Interviewer: The target is the sulfur carrier protein ThiS from Saccharospirillum: MKILCNGDHLEVASETTLDVALSDYLNSPGAAAQGGLAVACNGEVVPRHQWSHWLLAEGDRLELFTAVAGG

The starting antibody Fv, numbered sequentially along each chain, is: VH: QVQLVQSGAEVKKPGSSVKVSCKASGGTFSYYVHHWVRQAPGQGLEYLGYIAPVQDRINYNEKFKGRVTITADKSTSTAYMELSSLRSEDTAVYYCARGGDDSSYSSFAYWGQGTMVTVSS VL: DVVMTQSPLSLPVTLGQPASISCRSSQSLLSTSGYILLYWFQQRPGQSPRRLIYKASNRDSGVPDRFSGSGSGTDFTLKISRVEAEDVGVYYCMQGYSDPHTFGQGTKLEIK

Predicted starting complex, target first:
Amino acid sequence: MKILCNGDHLEVASETTLDVALSDYLNSPGAAAQGGLAVACNGEVVPRHQWSHWLLAEGDRLELFTAVAGG
Amino acid sequence: QVQLVQSGAEVKKPGSSVKVSCKASGGTFSYYVHHWVRQAPGQGLEYLGYIAPVQDRINYNEKFKGRVTITADKSTSTAYMELSSLRSEDTAVYYCARGGDDSSYSSFAYWGQGTMVTVSS
Amino acid sequence: DVVMTQSPLSLPVTLGQPASISCRSSQSLLSTSGYILLYWFQQRPGQSPRRLIYKASNRDSGVPDRFSGSGSGTDFTLKISRVEAEDVGVYYCMQGYSDPHTFGQGTKLEIK
């Protein structure tokens, strides 16, 4: 299936979860686990504790951004 | 411990409907994908579809689309599968299964005990 | 749908001897992430299926190390190095690559 990540097309298998897709996109198995990264799927911010369970589907749109501490 | 406890056996007439429940314990119910599979007597396994409750996402095997309805009740940690317009060939044991605690590709780690549905006239 | 073909469908084995079950898919199960989306399940008589192997070669917790899985994008094998009496049952492969998930026909393992 195809998804978008920051405008880039990714092809993933049907049971791909968000954490796996992020690790692949960032080309680093541990990068997604580091602090300061946030992700939205179809406009909805996905809490980090749900990334390993968040199932992706055809046409999902991911947006990665730096989480900003309150200021 | 993850445990999936299904509703009891049912005997149904052709043309009616059946709704099988699957109560889950262990972990946060809404985080996990719940799958449904059936097995006719003496036959192999056949996939029906899934529900991902936190995402409000449901997927059906096209073969059963229009007759199968999969739902979940987060407040009772229970998934449901309803099959309508029953025929004798729908006689089977119906199983629920849940994904594992790990990331992707960990599907079907836990299975319910099965629910026998018998369709006879 | 992806067709999964198992062989043999019936497998009588002498206790203590090895067993080998083949599973072939109608298309590659290799994801772009490098994972092979193939699962093996064991169903003992009168019981629910139990997952043995995920991602083609990873044993589940509590599965004896005499069980091993291997394979490429379309050809997969489940091996039991020494068959024990408790291994009697039906074994299924399943693909998780595309919807709907599909199972092989099953291989019935019996002690002869």
């Amino acid at each position: 299936m195809k998804i978008l990540c920051n405008g880039d097309h990714l092809e993933v298998a049907s049971e791909t979860t968000l954490d796996v897709a992020l690790s692949d996109y960032l080309n680093s198995p541990g990068a997604a686990a580091q602090g300061g990264l946030a992700v939205a799927c179809n406009g909805e911010v996905v809490p980090r504790h749900q990334w390993s369970h968040w199932l992706l589907a055809e046409g999902d749109r991911l947006e990665l951004f730096t989480a900003v501490a309150g200021g | 411990q993850v445990q999936l406890v299904q509703s009891g056996a049912e005997v149904k007439k052709p043309g009616s409907s059946v709704k099988v429940s699957c109560k889950a314990s262990g972990g946060t119910f809404s985080y996990y994908v719940h799958h449904w599979v059936r097995q006719a007597p003496g036959q192999g396994l056949e996939y029906l579809g899934y529900i991902a409750p936190v995402q409000d996402r449901i997927n059906y095997n096209e073969k059963f689309k229009g007759r199968v309805t999969i739902t979940a009740d987060k407040s009772t940690s229970t998934a449901y599968m309803e099959l309508s317009s029953l025929r004798s060939e729908d006689t089977a044991v119906y199983y629920c299964a849940r994904g594992g605690d790990d990331s992707s590709y960990s599907s079907f780690a836990y299975w319910g005990q099965g629910t026998m549905v018998t369709v006879s006239s | 749908d992806v067709v999964m073909t198992q062989s043999p469908l019936s497998l009588p084995v002498t206790l203590g001897q090895p067993a080998s079950i083949s599973c072939r898919s109608s298309q590659s199960l290799l994801s772009t992430s490098g994972y092979i989306l193939l699962y093996w399940f064991q169903q003992r008589p009168g019981q629910s299926p139990r997952r043995l192997i995920y991602k083609a070669s990873n044993r589940d917790s509590g599965v004896p190390d005499r069980f091993s899985g291997s394979g490429s994008g379309t050809d997969f094998t489940l091996k039991i190095s020494r068959v024990e009496a408790e291994d009697v049952g039906v074994y299924y492969c399943m693909q998780g690559y595309s919807d709907p998930h599909t199972f092989g026909q099953g291989t019935k393992l019996e002690i002869k």

Designer: All structures and binding effects here are computed predictions, not measurements.

Interviewer: With that design as the template, would a heavy-chain S103Y variant bind better?

Designer: Probably not; it is predicted to fall far short. Heavy-chain Ser103, in CDR-H3, only brushes target Thr17, Asp19, Val20 and Ser52. With tyrosine, the complex cannot be modelled reliably. The ring may be too large for that space.

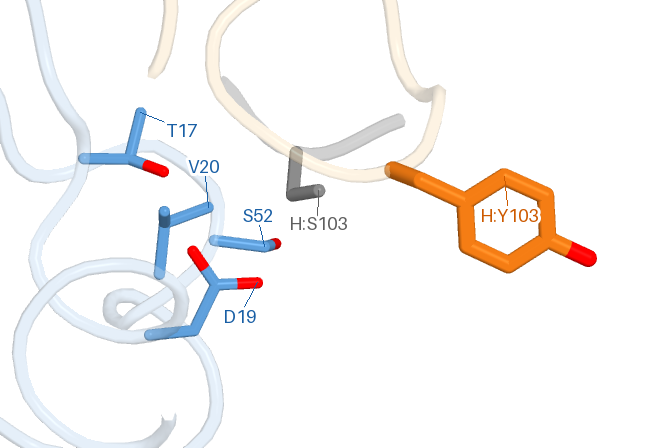
Heavy-chain S103Y, with the old side chain gray, the new one orange, and target Thr17, Asp19, Val20 and Ser52 blue. Only one of the repeated predictions is pictured each time, with dashes for its possible hydrogen bonds; a bond that most other predictions lack is treated as absent in the text.

Interviewer: Is weaker binding expected from heavy-chain Y32E?

Designer: Yes, much weaker binding is predicted. Heavy-chain Tyr32, in CDR-H1, rests against target His53, and the glutamate variant has no dependable placement. A flexible, charged side chain is presumably a poor substitute for the ring's broad surface.

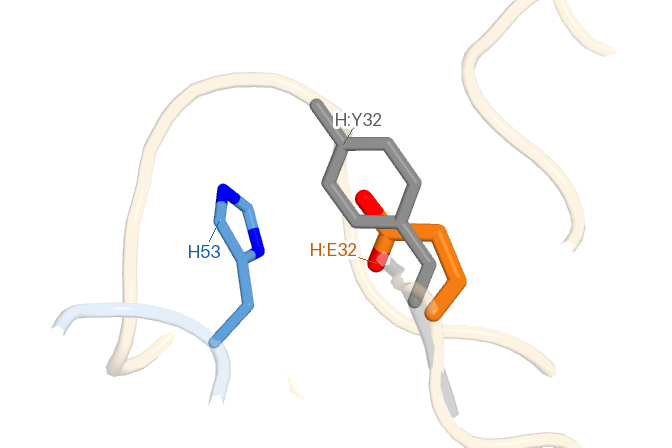
Heavy-chain Y32E beside target His53.

Interviewer: Does heavy-chain S104G improve recognition of the target?

Designer: No, predicted recognition is about the same. Heavy-chain Ser104, in CDR-H3, hydrogen-bonds to the backbone of target Glu15 and Thr17 and lies against Thr17 and Val20. Glycine has no side chain but bonds to Thr17 through its own backbone, which may compensate.

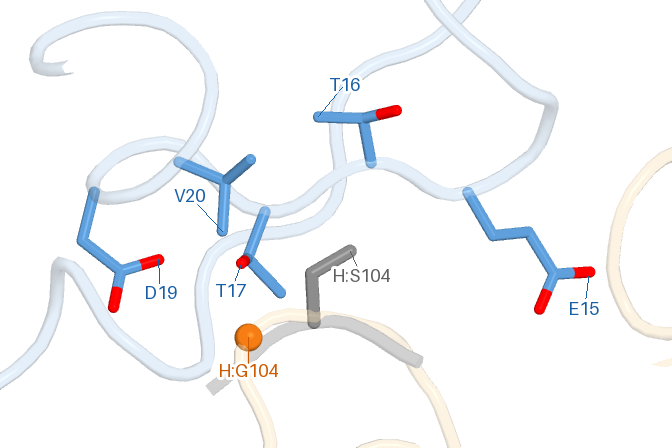
Heavy-chain S104G with target Glu15, Thr17 and Val20.

Interviewer: Is the heavy-chain Y32F variant worse than the template?

Designer: No, it is modelled as roughly equivalent. Phenylalanine still meets target His53. Light-chain Tyr35 gains contact with target Val20, while heavy-chain Tyr31 loses its packing with His53 and heavy-chain Ser104 its bond to target Thr17. Taken with the glutamate result, this suggests the ring matters more than its hydroxyl.

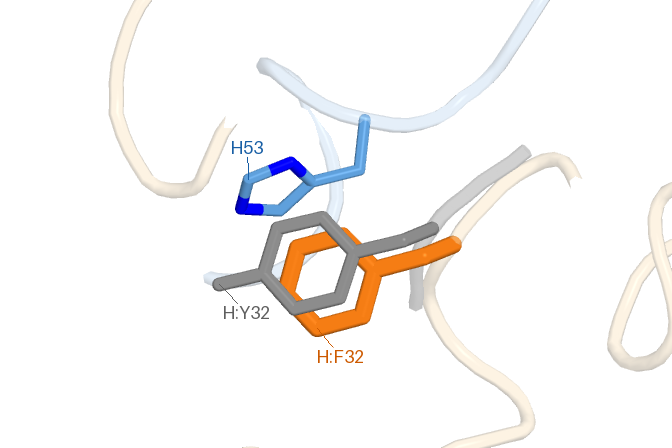
Heavy-chain Y32F beside target His53.

Interviewer: I only have budget for variants that improve binding. Does heavy-chain R57V qualify?

Designer: It doesn't; predicted binding drops sharply. Heavy-chain Arg57, in CDR-H2, forms a salt bridge with target Asp60, hydrogen-bonds to the backbone of target Leu55 and leans on target Ala57. Valine yields no trustworthy complex, plausibly because it lacks both the reach and the charge.

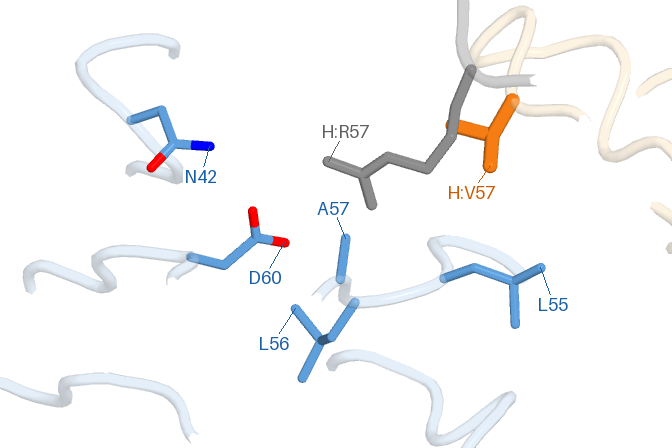
Heavy-chain R57V with target Leu55, Ala57 and Asp60.

Interviewer: If light-chain S98F were built, would it beat the template?

Designer: Probably not; it is expected to bind less well. Light-chain Ser98, in CDR-L3, just grazes target Ser14. The phenylalanine variant's binding geometry is uncertain, so crowding by the ring is only a guess.

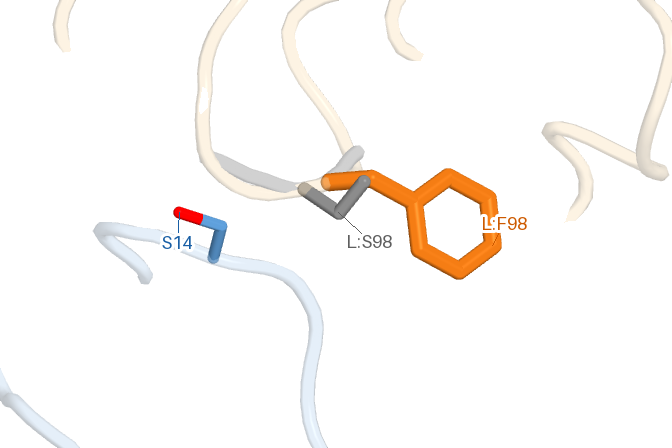
Light-chain S98F near target Ser14.

Interviewer: Should we expect heavy-chain S107Y to weaken binding?

Designer: No, better binding is expected, and this becomes the template. Heavy-chain Ser107, in CDR-H3, hydrogen-bonds to target Glu15. Tyrosine instead lies against Glu15 and bonds to the backbone of target Ser14. Heavy-chain Tyr50 and Tyr105 gain packing with target Glu15 and Ala13 respectively, though heavy-chain Ser104 loses its bond to target Thr17. Fuller coverage of this target loop may explain the gain.

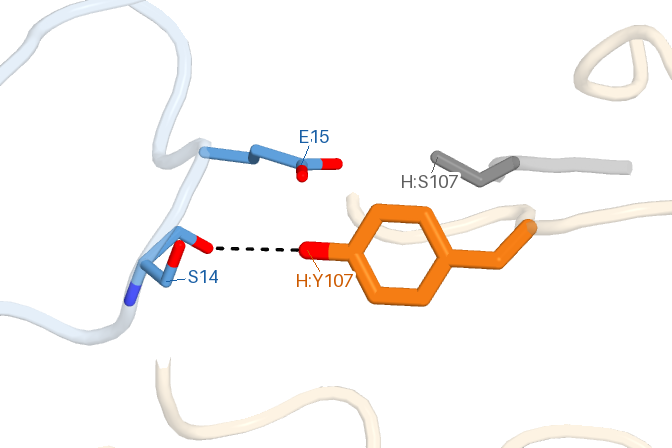
Heavy-chain S107Y with target Ser14 and Glu15.

Interviewer: Does heavy-chain V33Y confer better recognition?

Designer: No, predicted recognition worsens greatly. Heavy-chain Val33, in CDR-H1, makes a compact hydrophobic contact with target Leu55. No convincing arrangement emerges with tyrosine, which probably overfills the site.

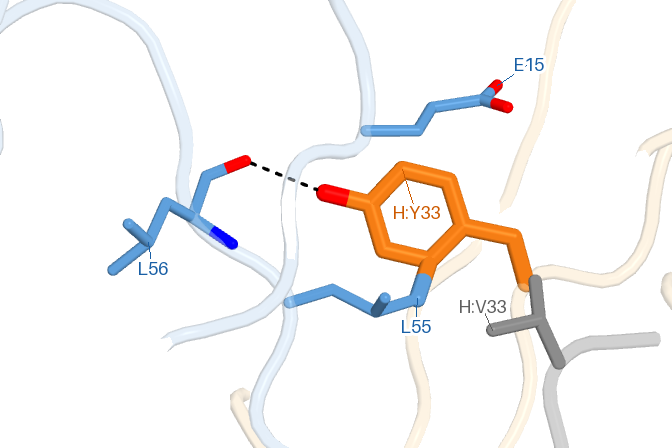
Heavy-chain V33Y with target Glu15, Leu55 and Leu56.

Interviewer: Is light-chain P100R worse at binding than the template?

Designer: Yes, it is predicted to be far worse. Light-chain Pro100 has no lasting contact with the target, and the arginine variant cannot be placed with confidence, so contacts don't explain this. Proline restricts the backbone and may hold CDR-L3 in shape.

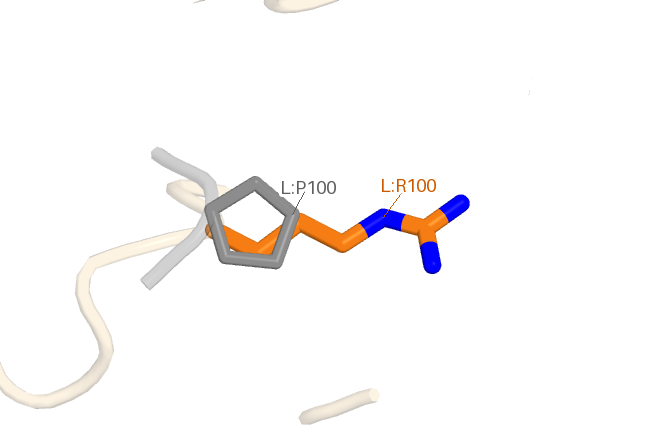
Light-chain P100R, with no target residue close enough to draw.

Interviewer: Does light-chain T32E earn a place in a budget reserved for improvements?

Designer: It doesn't; computed binding is essentially flat. In this template, light-chain Thr32, in CDR-L1, hydrogen-bonds to target Asp24. Glutamate only skims target Glu11 and Asp24. It may stay far enough from those acids to avoid much repulsion.

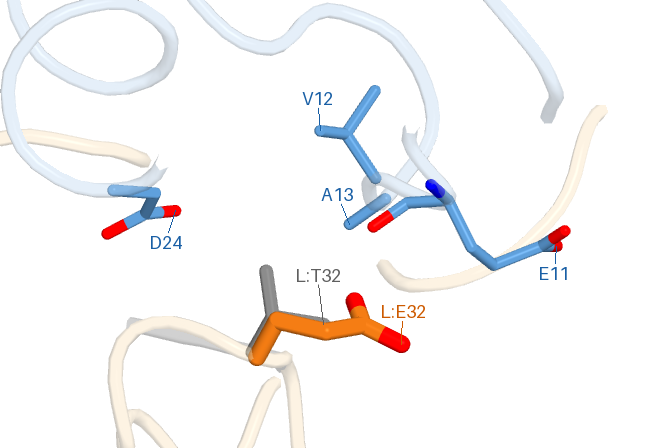
Light-chain T32E with target Glu11, Val12, Ala13 and Asp24.

Interviewer: Assuming heavy-chain Q55M were made, would it outperform the template?

Designer: Probably not; they are predicted to be about even. Heavy-chain Gln55, in CDR-H2, sits against target Trp54 and Leu55 and hydrogen-bonds to the Leu55 backbone. Methionine keeps the packing without the bond, and its greater hydrophobicity may offset that loss.

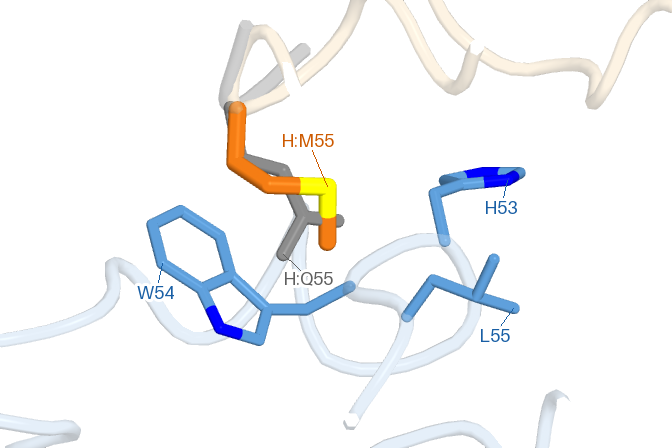
Heavy-chain Q55M with target His53, Trp54 and Leu55.

Interviewer: Would you anticipate a loss of binding with heavy-chain G99R?

Designer: No, a gain is predicted, and the edit joins S107Y in the template. Heavy-chain Gly99, in CDR-H3, makes no consistent target contact, and arginine only just reaches target Thr17. That hardly explains the result, although a positive charge near target Glu15 could help.

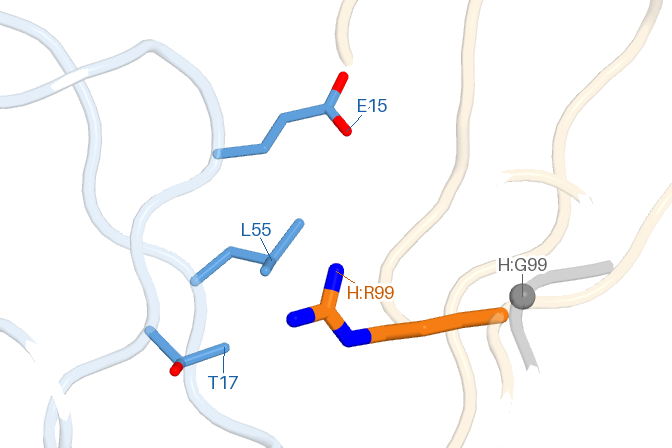
Heavy-chain G99R with target Glu15, Thr17 and Leu55.

Interviewer: Does heavy-chain Y107S, which restores the serine, improve recognition?

Designer: Yes, predicted recognition improves, so the template now carries G99R alone. Tyrosine's bond to target Ser14 and its packing against target Glu15 give way to a serine hydrogen bond with Glu15. Heavy-chain His35 gains bonding and packing with that glutamate, and heavy-chain Tyr105 settles against it too. Heavy-chain Tyr50 loses contact with it, and light-chain Tyr97 loses a backbone bond to Ser14.

The preference at heavy-chain position 107 has therefore reversed: tyrosine is favored alongside Gly99, serine alongside Arg99. Perhaps the two large side chains compete for room around Glu15.

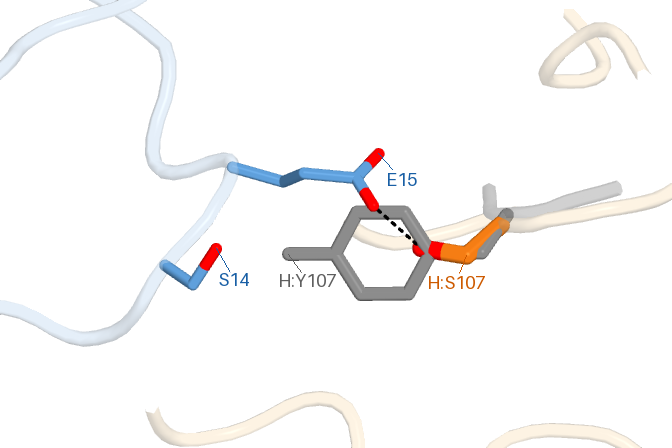
Heavy-chain Y107S with target Ser14 and Glu15.

Interviewer: Is light-chain Y97E a poorer binder than the template?

Designer: Yes, far poorer in the prediction. Light-chain Tyr97, in CDR-L3, rests on target Ala13 and makes a backbone-to-backbone hydrogen bond with target Ser14, and glutamate keeps both. Heavy-chain Ala52 loses contact with target Leu55 and light-chain Ser33 its bond to target Asp24, while heavy-chain Tyr32 and light-chain Leu37 gain packing with target His53 and Ala13 respectively. Those trades don't clearly explain so large a drop. The cost may lie in bringing negative charge toward a target stretch containing Glu11 and Glu15.

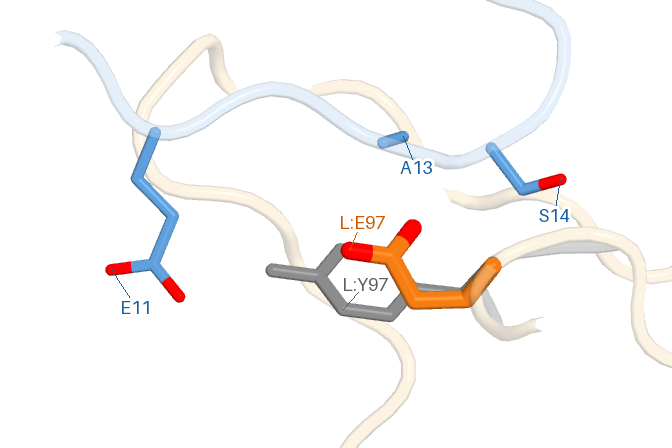
Light-chain Y97E with target Glu11, Ala13 and Ser14.

Interviewer: If I pay only for expected gains in binding, does heavy-chain Q55N qualify?

Designer: It qualifies; predicted binding goes up, and it joins G99R in the template. Asparagine keeps glutamine's contact with target Trp54 and its bond to the target Leu55 backbone, but no longer packs against Leu55, which heavy-chain Arg57 now does. Heavy-chain Arg99 gains a bond to the backbone of target Glu15, and light-chain Thr32 replaces its neighbor Ser33 in bonding to target Asp24. The shorter amide may let the surrounding loops seat better.

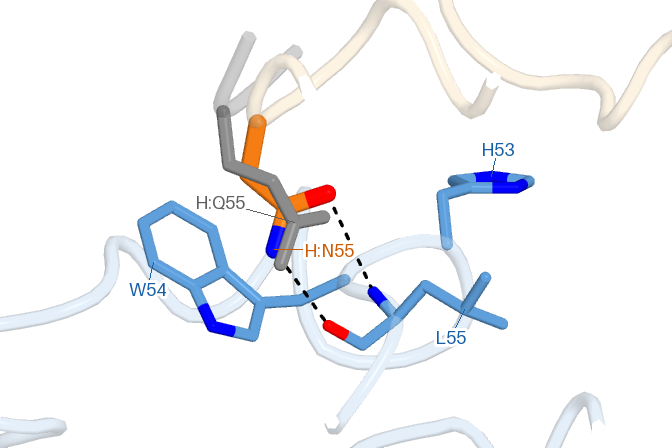
Heavy-chain Q55N with target His53, Trp54 and Leu55.

Interviewer: Would heavy-chain V33E, once built, beat that template?

Designer: Probably not; it is predicted to fall short. Like valine, glutamate contacts target Leu55, but it also puts a negative charge close to target Glu15. Heavy-chain Arg99 loses its bond to the Glu15 backbone, heavy-chain Arg57 its packing with Leu55, and heavy-chain Tyr31 its bond to target His53. New packing by heavy-chain Tyr32 on His53 and light-chain His101 on Glu15 apparently cannot offset those losses and the likely repulsion.

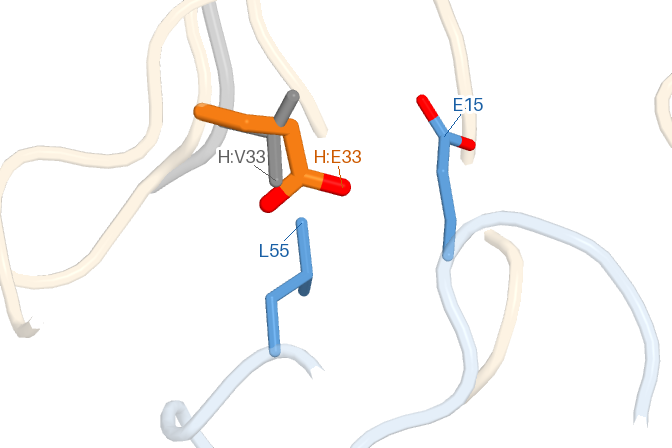
Heavy-chain V33E with target Glu15 and Leu55.

Interviewer: Would you expect heavy-chain R99Y to bind less well?

Designer: Yes, weaker binding is predicted. In this template, heavy-chain Arg99 forms a salt bridge with target Glu15 and bonds to its backbone. Tyrosine offers Glu15 a hydrogen bond but no charge. Packing against that glutamate also passes from heavy-chain His35 to light-chain His101. Since arginine outranks both glycine and tyrosine, charge seems more useful here than bulk alone.

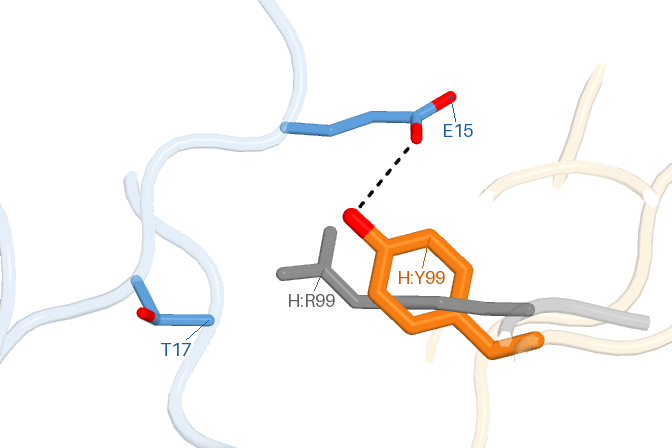
Heavy-chain R99Y with target Glu15 and Thr17.

Interviewer: Does light-chain Y97I give better recognition?

Designer: No, modelled recognition is essentially unchanged. Isoleucine loses tyrosine's packing with target Ala13 but retains the backbone bond to target Ser14. The ring appears dispensable, which supports charge as the trouble with glutamate here.

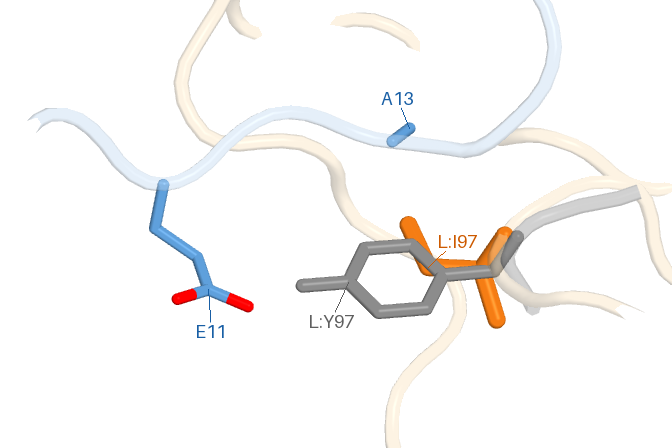
Light-chain Y97I with target Glu11 and Ala13.

Interviewer: Which variant comes out best overall?

Designer: Heavy-chain Q55N+G99R. It is predicted to bind far better than the starting design, with moderate confidence in its modelled interface. Its sequence is: VH: QVQLVQSGAEVKKPGSSVKVSCKASGGTFSYYVHHWVRQAPGQGLEYLGYIAPVNDRINYNEKFKGRVTITADKSTSTAYMELSSLRSEDTAVYYCARRGDDSSYSSFAYWGQGTMVTVSS VL: DVVMTQSPLSLPVTLGQPASISCRSSQSLLSTSGYILLYWFQQRPGQSPRRLIYKASNRDSGVPDRFSGSGSGTDFTLKISRVEAEDVGVYYCMQGYSDPHTFGQGTKLEIK

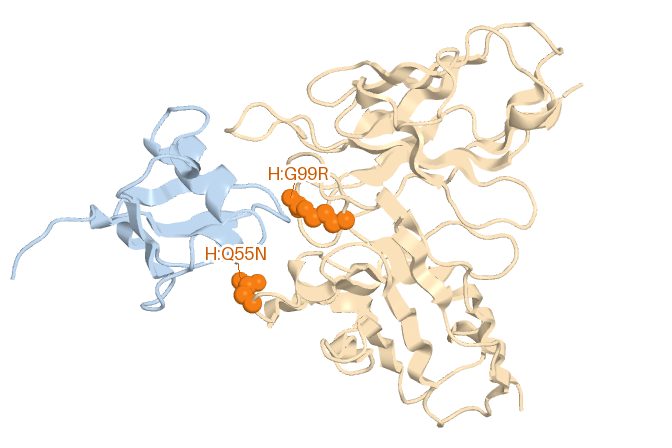
The whole final complex, with the target pale blue, the binder pale orange and the side chains of heavy-chain Q55N+G99R as orange spheres.

Interviewer: What does this target want from a binder?

Designer: The predictions favor engaging two patches. Around target Glu15, they favor a positive charge supported by hydrogen-bonding side chains: heavy-chain Arg99, His35 and Ser107, and light-chain His101, with heavy-chain Tyr105 packed alongside. Heavy-chain positions 99 and 107 are best chosen together, since serine overtakes tyrosine once the arginine is present.

Along the target stretch from His53 to Asp60, they favor hydrophobic packing against Leu55 by heavy-chain Val33, Tyr50 and Ala52. They also favor the short amide of heavy-chain Asn55 for the Leu55 backbone, the long, positive heavy-chain Arg57 for Asp60, and an aromatic ring at heavy-chain position 32, near His53.

There appears to be latitude for glycine at heavy-chain position 104, glutamate at light-chain position 32 and isoleucine at light-chain position 97. The predictions argue against glutamate at heavy-chain positions 32 and 33 or light-chain position 97, against large rings at heavy-chain positions 33 and 103 or light-chain position 98, and against trading heavy-chain Arg57 for valine or light-chain Pro100 for arginine.